# Substitutions in a minibinder against a PPC domain-containing protein

The target is a PPC domain-containing protein, or possibly one domain of it: MEYFSTQQIGRTFVLRLDQGDMILENINELIAKEGIKDAVVISAIGTLDMCVLHMVTTTGYPAVEHFERWENKPLELSSIDGIIADSKPHLHAVVADSEKAYSGHLENGCRVLYLAEIVIMELKSMDLTRVYNDKHILKLISQK

The starting design is a minibinder of 88 residues: GQKEALYEAMQPPPSEGITSQEEYLQAYIEKLQEALQSPELNEEAKEFLRALIEKLQDKSLSDKEKNKVLEEYIERMYDDFGVENPNQ

The two are predicted to dock like this:
Amino acid sequence: MEYFSTQQIGRTFVLRLDQGDMILENINELIAKEGIKDAVVISAIGTLDMCVLHMVTTTGYPAVEHFERWENKPLELSSIDGIIADSKPHLHAVVADSEKAYSGHLENGCRVLYLAEIVIMELKSMDLTRVYNDKHILKLISQK
Amino acid sequence: GQKEALYEAMQPPPSEGITSQEEYLQAYIEKLQEALQSPELNEEAKEFLRALIEKLQDKSLSDKEKNKVLEEYIERMYDDFGVENPNQ
Repeated sequence: MEYFSTQQIGRTFVLRLDQGDMILENINELIAKEGIKDAVVISAIGTLDMCVLHMVTTTGYPAVEHFERWENKPLELSSIDGIIADSKPHLHAVVADSEKAYSGHLENGCRVLYLAEIVIMELKSMDLTRVYNDKHILKLISQK
Repeated sequence: GQKEALYEAMQPPPSEGITSQEEYLQAYIEKLQEALQSPELNEEAKEFLRALIEKLQDKSLSDKEKNKVLEEYIERMYDDFGVENPNQ
């Protein structure tokens, strides 16, 4: 176990996405435009009509992954959680239709149906990044 | 060495920009095909990779079946080629 700490938060962004906007692509656009380095997604809700998530299907090394894609399907976006480290998001999402919830690693290809609202908060003095270990797992580290 | 090269060849492709299971499997196939050009791999290892590639390209297999093939070939890499399993 390792941990990293800060007593400093930075800017908080409320991102409003409109019909047809792409979730992760617009998060990356905000990151680039505002020079966001280290941050956390603290809230995200909305509706989607396209979604791509991936998830592991095994317990060994390396992991075998599965990519699930929904097209032309109404979905409630119930959460996005995760960390932006070194300007690179690693985010998971929960989406649901009227019968089931689905969760996994958030990918490009998630499109807003009506609207989405996302809150992102900067973490100052963290100097985070991710590096592969000897098991090819992308591990969070601090360069500080 | 050969063991490190085979271990590396069997690692999944980078997932950035992938938006479907078909794209993921195709990226895996392409990475495996590039490994066939490696001077570090002997012919036994290359035949192993060719057999995997053939199964991943088999249109009669579902995506779930292809993921199972990947899992089976990963275990065979450890069992048959003496690659050290980092999970032990």

The site combines strands and loops. A target loop bearing Tyr61, Pro62 and Val64 leads into a strand containing Glu65, His66, Phe67 and Arg69, while Lys135 and His136 lie beside the loop. This surface offers nonpolar side chains for packing and backbone groups for hydrogen bonding. The binder meets it with helices 1, 2 and 4, the loop after helix 1, and its C-terminal tail.

All structures and effects here are computed rather than measured, with each effect reflecting how a predictive model rates the interface. Every substitution is in the binder, and each mutant is built from and compared with the best design so far.

## p.Glu8Ala

Glu8, in helix 1, forms a hydrogen bond with target His136. Alanine cuts the side chain back to a methyl group.

Predicted binding is essentially unchanged. Ala8 has no lasting contact with the target, so the hydrogen bond appears to contribute little, as is common when water can satisfy both partners. The starting design is retained.

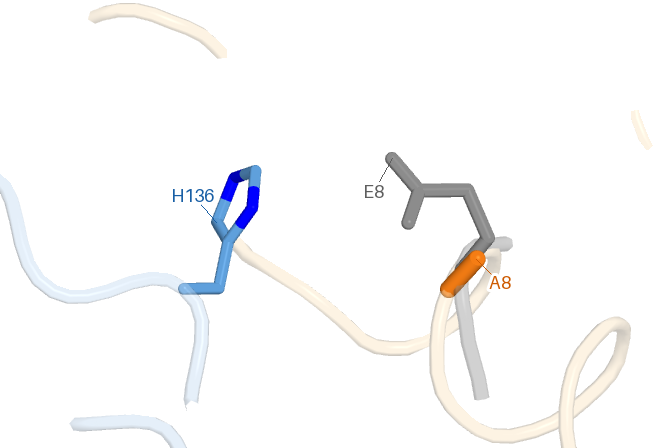
The p.Glu8Ala substitution beside target His136, with the old side chain in gray, the new one in orange and the target in blue. Each close-up shows one of several predicted models, with close polar atoms joined by dashes; the text follows the consensus of the predictions, so the two can differ.

## p.Ser60Gly

Binder Ser60 lies in a loop and makes no regular contact with the target. Glycine removes its side chain and allows the backbone more freedom.

This mutant is about as good a predicted binder as its parent. The glycine also stays clear of the target, although elsewhere binder Tyr78 comes to rest against target Tyr61. The loop seems to tolerate flexibility without profiting from it, and the substitution is not kept.

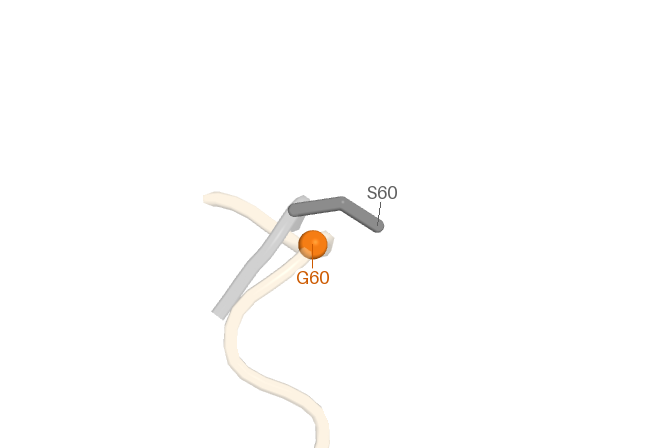
The p.Ser60Gly substitution, with no target residue near enough to be drawn.

## p.Tyr7Arg + p.Gln11Tyr

Tyr7, in helix 1, lies against target His136 and hydrogen-bonds to the backbone of target Asp134. Gln11, in the following loop, touches target Pro62 and His136.

The pair leaves predicted binding much as it was. Tyr11 takes over the partners of the glutamine, whereas Arg7 finds no steady partner. Either the Tyr7 contacts are dispensable or the new ring at position 11 compensates for them. Neither substitution is carried forward.

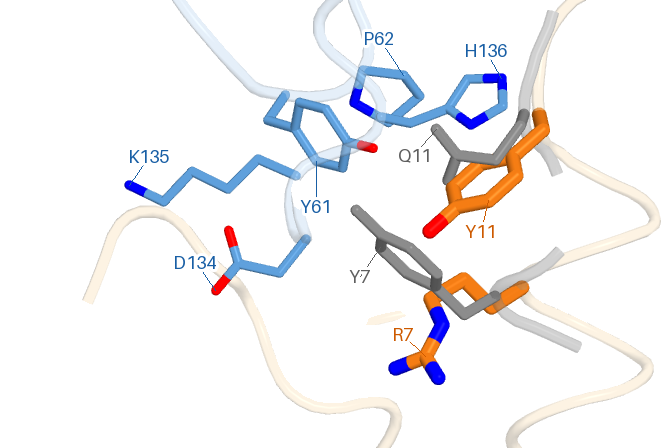
The p.Tyr7Arg + p.Gln11Tyr substitutions with target Tyr61, Pro62, Asp134, Lys135 and His136.

## p.Ser20Trp

Ser20 sits in the loop just before helix 2 and only grazes target Phe67. Tryptophan puts a large aromatic group in place of its hydroxyl.

Predicted binding is reduced. Trp20 lies against target Arg69, and binder Ser15 and Tyr24 gain interactions with the target strand, while binder Asn67 loses its packing with target Val64. The bulky ring may shift how the binder sits, so that added contacts need not mean a better fit. Serine stays.

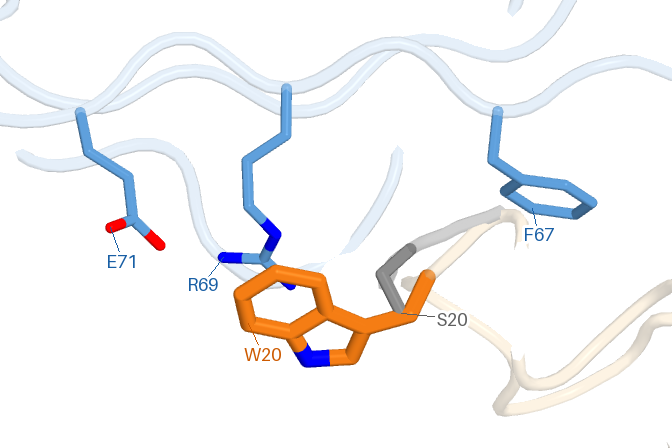
The p.Ser20Trp substitution with target Phe67, Arg69 and Glu71.

## p.Tyr7Phe + p.Met10Leu

Both positions are in helix 1. Tyr7, which contacts target Asp134 and His136, loses its hydroxyl, and Met10, at the fringe of target Pro62, becomes a branched leucine.

There is no appreciable change in predicted binding. Phe7 holds neither of the tyrosine's contacts, and Leu10 remains marginal to target Pro62. This again suggests that the starting design depends little on the hydrogen bond from Tyr7. The pair is set aside.

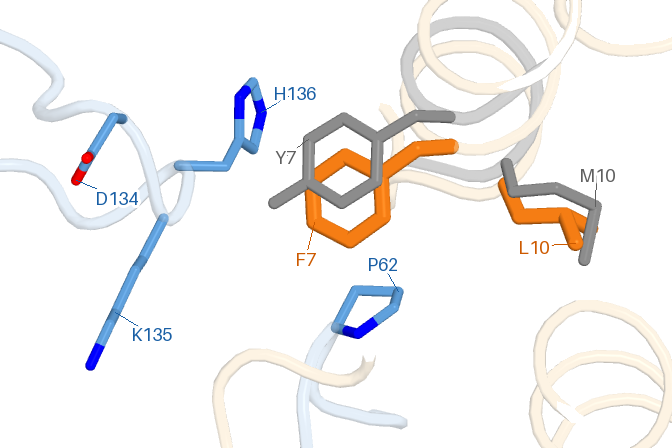
The p.Tyr7Phe + p.Met10Leu substitutions with target Pro62, Asp134, Lys135 and His136.

## p.Ile74Val

Ile74 projects from helix 4 onto target Pro62. Valine has the same branching but is one carbon shorter.

The result is a poorer predicted binder. Val74 still reaches the proline, but binder Asn67 no longer rests on target Val64, and new hydrogen bonds from binder Gln21 and Tyr24 do not make up the difference. The longer side chain probably fills this nonpolar space more snugly, and isoleucine is retained.

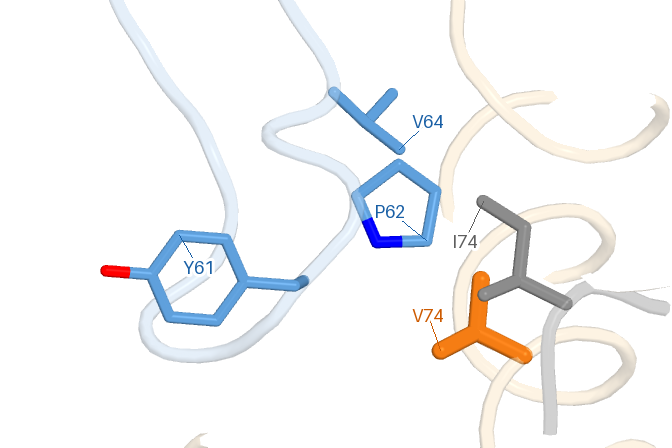
The p.Ile74Val substitution with target Tyr61, Pro62 and Val64.

## p.Tyr78Phe

Tyr78, in helix 4, hydrogen-bonds to the backbone of target Tyr61. Phenylalanine preserves the ring and removes the hydroxyl.

Predicted binding is improved, and this mutant becomes the best design so far. Phe78 only brushes target Tyr61 and Pro62, but Asn87 in the binder's tail now bonds to the Tyr61 backbone and lies against target Gly60. Binder Tyr7 gains contact with target Pro62 as binder Pro12 loses it, and the backbone bond from binder Pro86 to target Lys135 disappears. A plausible reading is that removing the hydroxyl frees the target backbone for a better placed partner.

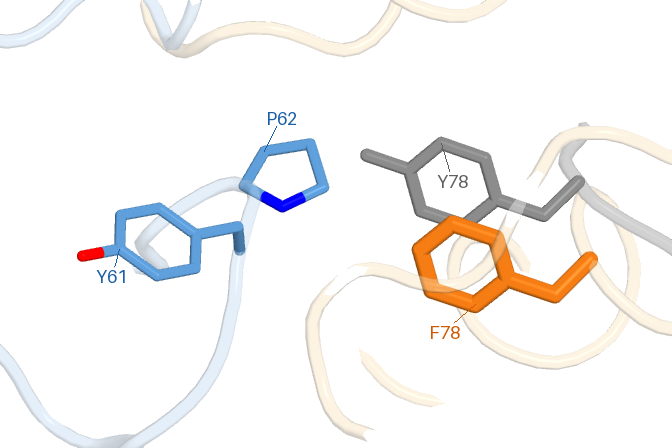
The p.Tyr78Phe substitution with target Tyr61 and Pro62.

## p.Glu71Asn + p.Pro86Tyr

Binder Glu71, in helix 4, rests against target Thr58, and Pro86, in the tail, against target Tyr61. The substitutions shorten and neutralize the first residue and replace the rigid ring of the second with an aromatic side chain.

Predicted binding is greatly reduced, and the pair is discarded. The mutant cannot be placed on the target with confidence, so its contacts offer no explanation. Proline may help hold the tail in shape, but either substitution could be responsible.

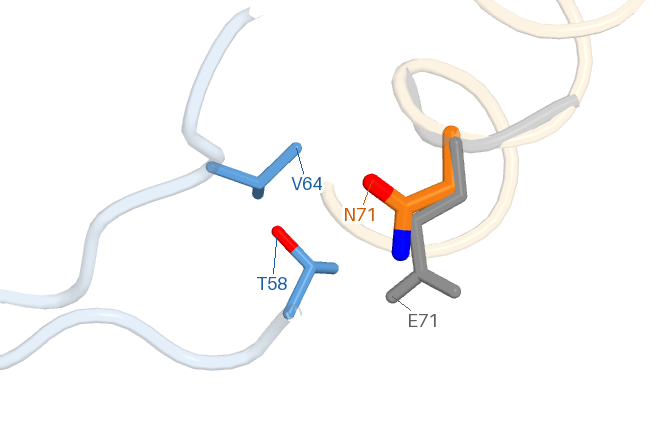
The p.Glu71Asn substitution with target Thr58 and Val64, shown by laying the mutant onto the earlier design's pose.

## p.Ala5Glu + p.Ser15His

Ala5, in helix 1, has no steady partner on the target. Ser15, in the loop after that helix, touches target Phe67.

Together the substitutions give a better predicted binder, and both are carried forward. His15 lies against target His54 and Phe67 and hydrogen-bonds to target Glu65. Nearby, binder Pro12 settles onto target Ala63 and Glu65, and binder Tyr24 also bonds to Glu65. A ring that can both pack and donate a hydrogen bond suits this aromatic and acidic patch. Since Glu5 remains out of contact, His15 is the likelier cause, although the pair does not isolate it.

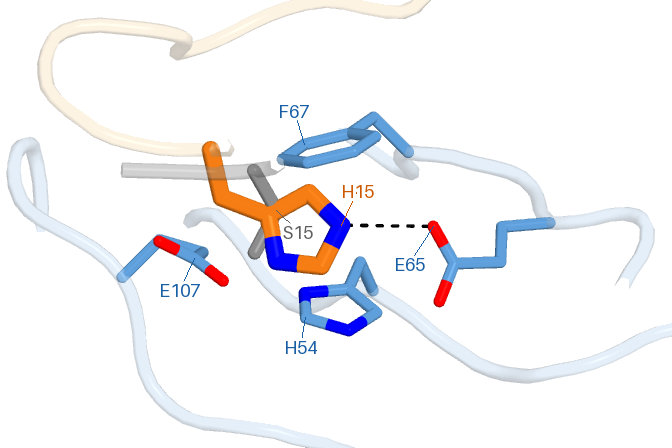
The p.Ser15His substitution with target His54, Glu65, Phe67 and Glu107.

## p.Tyr28Arg

Tyr28, in helix 2, makes no sustained contact with the target. Arginine replaces its ring with a long, flexible, positively charged side chain.

The substitution improves predicted binding and joins the best design so far. Arg28 hydrogen-bonds to the backbone of target Ala63. Binder Tyr24 moves its bond from the side chain of target Glu65 to the backbone, binder Glu71 meets target Val64, and binder Pro86 leaves target Lys135. Arginine probably helps because it has the reach and the donor groups to engage a backbone carbonyl that tyrosine does not.

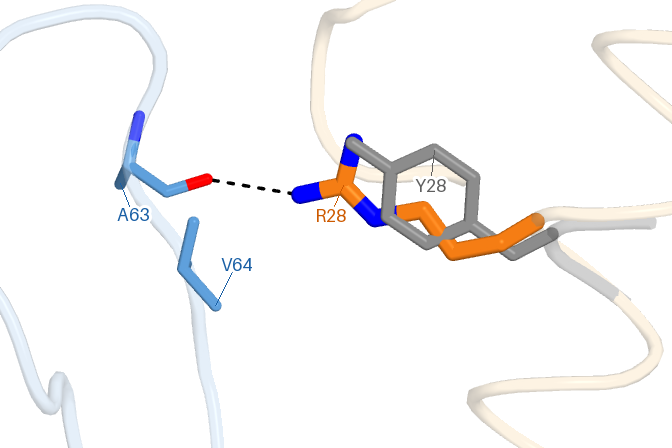
The p.Tyr28Arg substitution with target Ala63 and Val64.

## p.Gln21Lys

Gln21, in helix 2, packs against and hydrogen-bonds to target His66. It also bonds to the backbone of target Phe67 through both its side chain and its own backbone. Lysine exchanges the amide for a charged amine.

Predicted binding falls sharply, so glutamine stays. Lys21 merely leans on target Phe67. Binder Tyr24 and Asn67 lose their bonds to the backbone of target Glu65, and binder Thr19 parts from target Val52, with gains elsewhere failing to compensate. An amide can donate and accept hydrogen bonds, whereas lysine only donates, and this difference may unsettle the network along the strand.

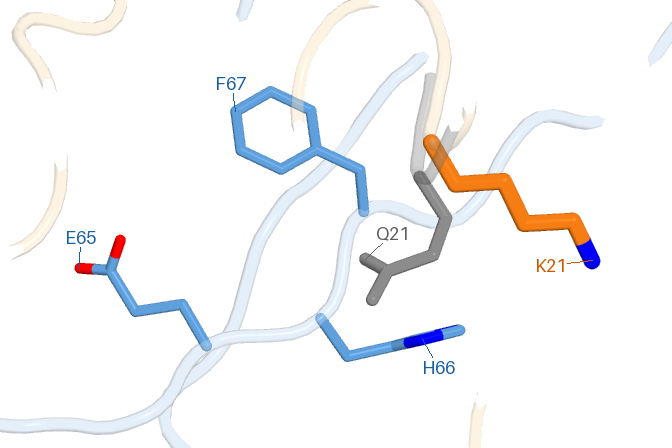
The p.Gln21Lys substitution with target Glu65, His66 and Phe67.

## p.Ile18Arg + p.Gln21Lys

Here lysine again replaces Gln21, the partner of target His66 and Phe67, while arginine replaces Ile18, a loop residue that covers the Phe67 ring.

This is a much poorer predicted binder, and it is dropped. Lys21 again lacks the glutamine's hydrogen bonds, and Arg18 leaves the ring to skim target Glu107 and Asn108. Because p.Gln21Lys alone causes a large loss, the cost of Arg18 cannot be judged, but it provides no rescue.

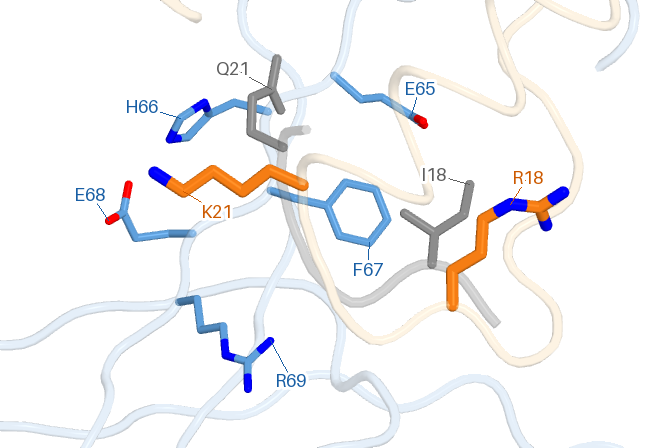
The p.Ile18Arg + p.Gln21Lys substitutions with target Glu65, His66, Phe67, Glu68 and Arg69.

## p.His15Pro

His15 contacts target His54 and Phe67 and bonds to target Glu65. Proline stiffens the loop and has no hydrogen bond donor.

Predicted binding holds roughly level. Pro15 keeps only the contact with target His54, while binder Pro12 loses target Ala63 and binder Glu71 loses target Val64. The histidine's hydrogen bond thus appears inessential. Contact with His54, which both rings make, may matter more, or loop rigidity may offset the losses. His15 remains in the design.

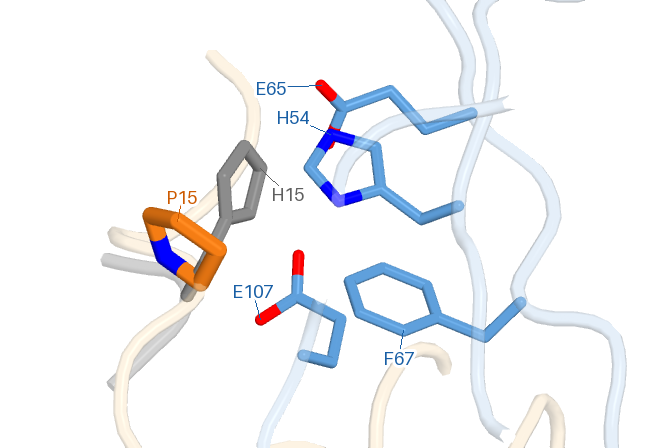
The p.His15Pro substitution with target His54, Glu65, Phe67 and Glu107.

## p.Tyr7Arg + p.Arg28Tyr

In the best design so far, Tyr7 rests on target Pro62 and Arg28 bonds to the backbone of target Ala63. This mutant swaps the two residue types.

The swap reduces predicted binding and is not adopted. Neither new residue holds a target contact, and binder Gln11 and Pro12 lose packing against target Pro62, Ala63 and Glu65. Removal of Arg28 is the likely cause, given its earlier benefit on its own. Arg7 was tolerated in a different background, but it may contribute here.

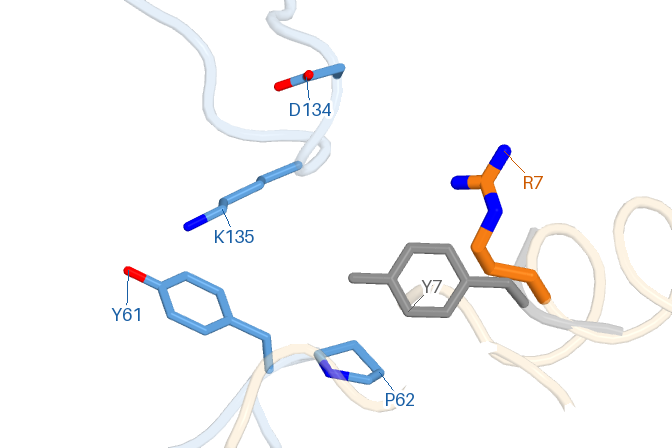
The p.Tyr7Arg substitution with target Tyr61, Pro62, Asp134 and Lys135.

## p.Ser20Ile + p.Asn87Leu

Ser20 lies at the margin of target Phe67 and Arg69. Asn87 touches target Gly60 and bonds to the backbone of target Tyr61. Both polar side chains become hydrocarbons.

A large reduction in predicted binding follows, and neither substitution is kept. Leu87 lies against target Gly60 and Tyr61 but cannot supply the amide's hydrogen bond. Ile20 presses on target Arg69, while the backbone bond from binder Thr19 to Arg69 is lost, as is the bond from binder Gln21 to target His66. At both positions, packing seems a poor exchange for polar interactions, though their shares cannot be separated.

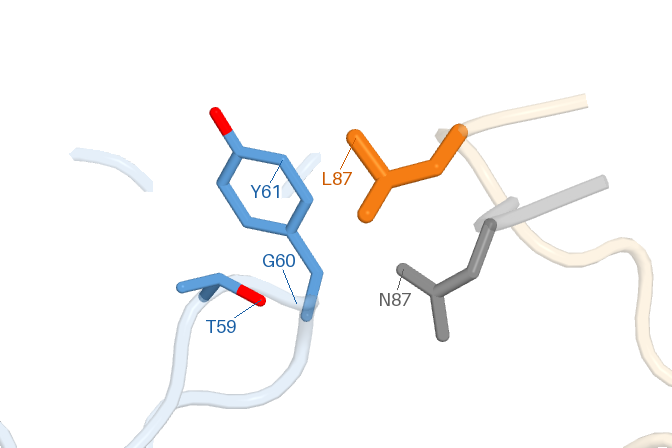
The p.Asn87Leu substitution with target Thr59, Gly60 and Tyr61.

## p.Ser20Pro + p.Leu70Met

Proline replaces Ser20, which lightly touches target Phe67 and Arg69. In helix 4, methionine replaces Leu70, which sits against target Val64.

The mutant is a far poorer predicted binder and is rejected. Both new residues keep the contacts of the old ones, but binder Thr19 loses its packing with target Val52 and its backbone bond to target Arg69, and binder Pro12 leaves target Ala63. Proline may constrain the backbone in a way that displaces neighbouring Thr19, although an effect of Met70 cannot be excluded.

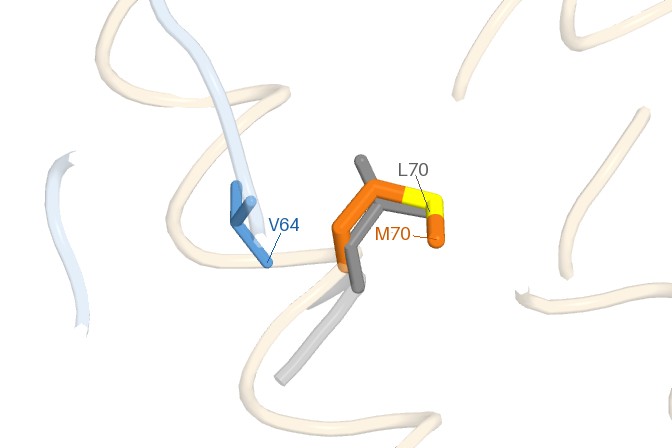
The p.Leu70Met substitution with target Val64.

## p.Met10Trp + p.Asn87Thr

Met10, which scarcely reaches target Pro62, becomes the larger tryptophan. Asn87, the tail's link to target Gly60 and the Tyr61 backbone, becomes the shorter threonine.

Predicted binding is strongly reduced, leaving the best design so far in place. Trp10 now packs against the proline and Thr87 against target Gly60 and Tyr61, but the hydrogen bond is gone. Leu87 lacks the same bond, which points to a need for the asparagine amide. That remains an inference, since neither replacement is tested alone.

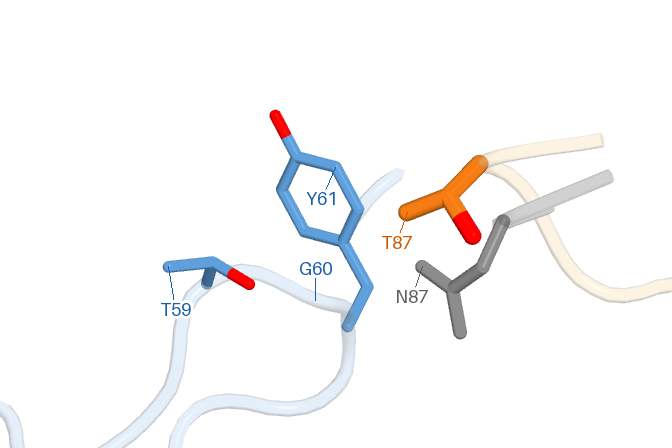
The p.Asn87Thr substitution with target Thr59, Gly60 and Tyr61.

## p.Tyr7Ile + p.Ser20Leu

Tyr7 lies on target Pro62, and Ser20 borders target Phe67 and Arg69. Each receives a branched aliphatic side chain.

The pair greatly reduces predicted binding and is not retained. Ile7 shifts to target Tyr61, which binder Gln11 also engages. Leu20 rests on target Arg69, and the backbone bond from binder Thr19 to that arginine again disappears. Disturbance of this loop is a plausible cause. The lost bond cannot be the whole explanation at position 20, however, because tryptophan reduces predicted binding without breaking it.

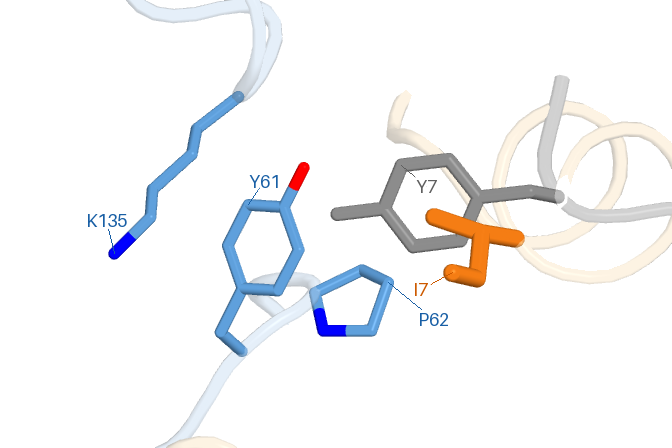
The p.Tyr7Ile substitution with target Tyr61, Pro62 and Lys135.

## p.Leu25Tyr + p.Gln57Lys

Leu25 is in helix 2 and Gln57 in helix 3, and neither has a steady target contact. The substitutions introduce an aromatic ring and a positive charge.

Predicted binding is improved, and both are kept. Tyr25 and Lys57 also stay out of contact. Binder Gln21 exchanges its hydrogen bond to target His66 for one to the backbone of target Glu65, and binder Glu71 leaves target Val64. A small adjustment of helix 2 is possible, but the contacts do not clearly explain the gain or assign it to either substitution.

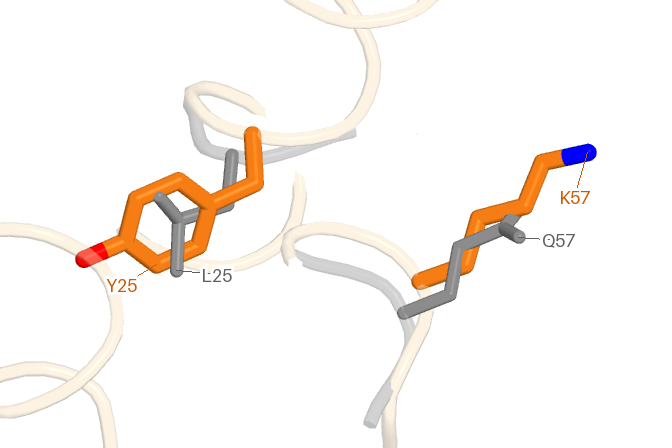
The p.Leu25Tyr + p.Gln57Lys substitutions, with no target residue near enough to be drawn.

## The resulting design and what the target favors

The best design overall carries p.Ala5Glu + p.Ser15His + p.Leu25Tyr + p.Tyr28Arg + p.Gln57Lys + p.Tyr78Phe. It is a far better predicted binder than the starting design, and its interface is modelled with confidence.

Its sequence is: GQKEELYEAMQPPPHEGITSQEEYYQARIEKLQEALQSPELNEEAKEFLRALIEKLKDKSLSDKEKNKVLEEYIERMFDDFGVENPNQ

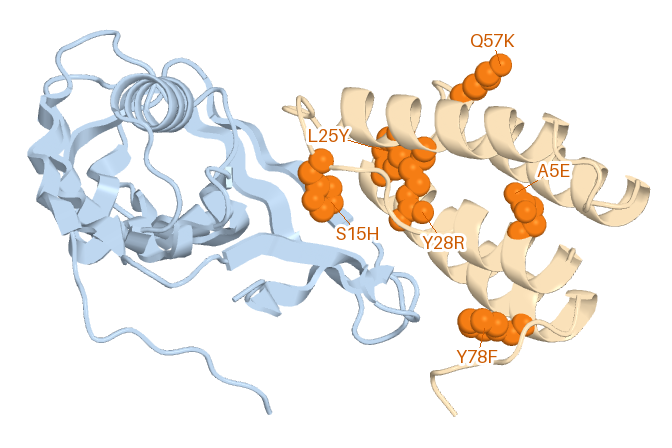
The final complex, with the target in pale blue, the binder in pale orange and the side chains that differ from the start as orange spheres.

The predictions favor a binder that hydrogen-bonds to the target's backbone from Tyr61 to Phe67. Amides at binder positions 21, 67 and 87, tyrosine at 24 and arginine at 28 provide these bonds. The evidence is most direct for Gln21 and Arg28, suggestive for Asn87, and only structural for Tyr24 and Asn67. At binder position 78, phenylalanine is favored over tyrosine, apparently because it leaves the target backbone available to the tail.

Around these bonds, the predictions favor closely fitted packing: isoleucine rather than valine at binder position 74 against target Pro62, supported by Leu70 on target Val64, Ile18 on target Phe67 and Pro86 on target Tyr61. Histidine or proline serves at binder position 15, beside target His54. Hydrogen bonds from helix 1 to target Asp134 and His136 seem to matter less.

The predictions disfavor lysine at binder position 21 and the combination of Asn71 with Tyr86. They also favor keeping asparagine at 87 and a small serine at 20, next to the Thr19 contacts with target Val52 and Arg69. Every mutant with a bulkier or more rigid residue at position 20 is a poorer predicted binder, even when that residue touches more of the target.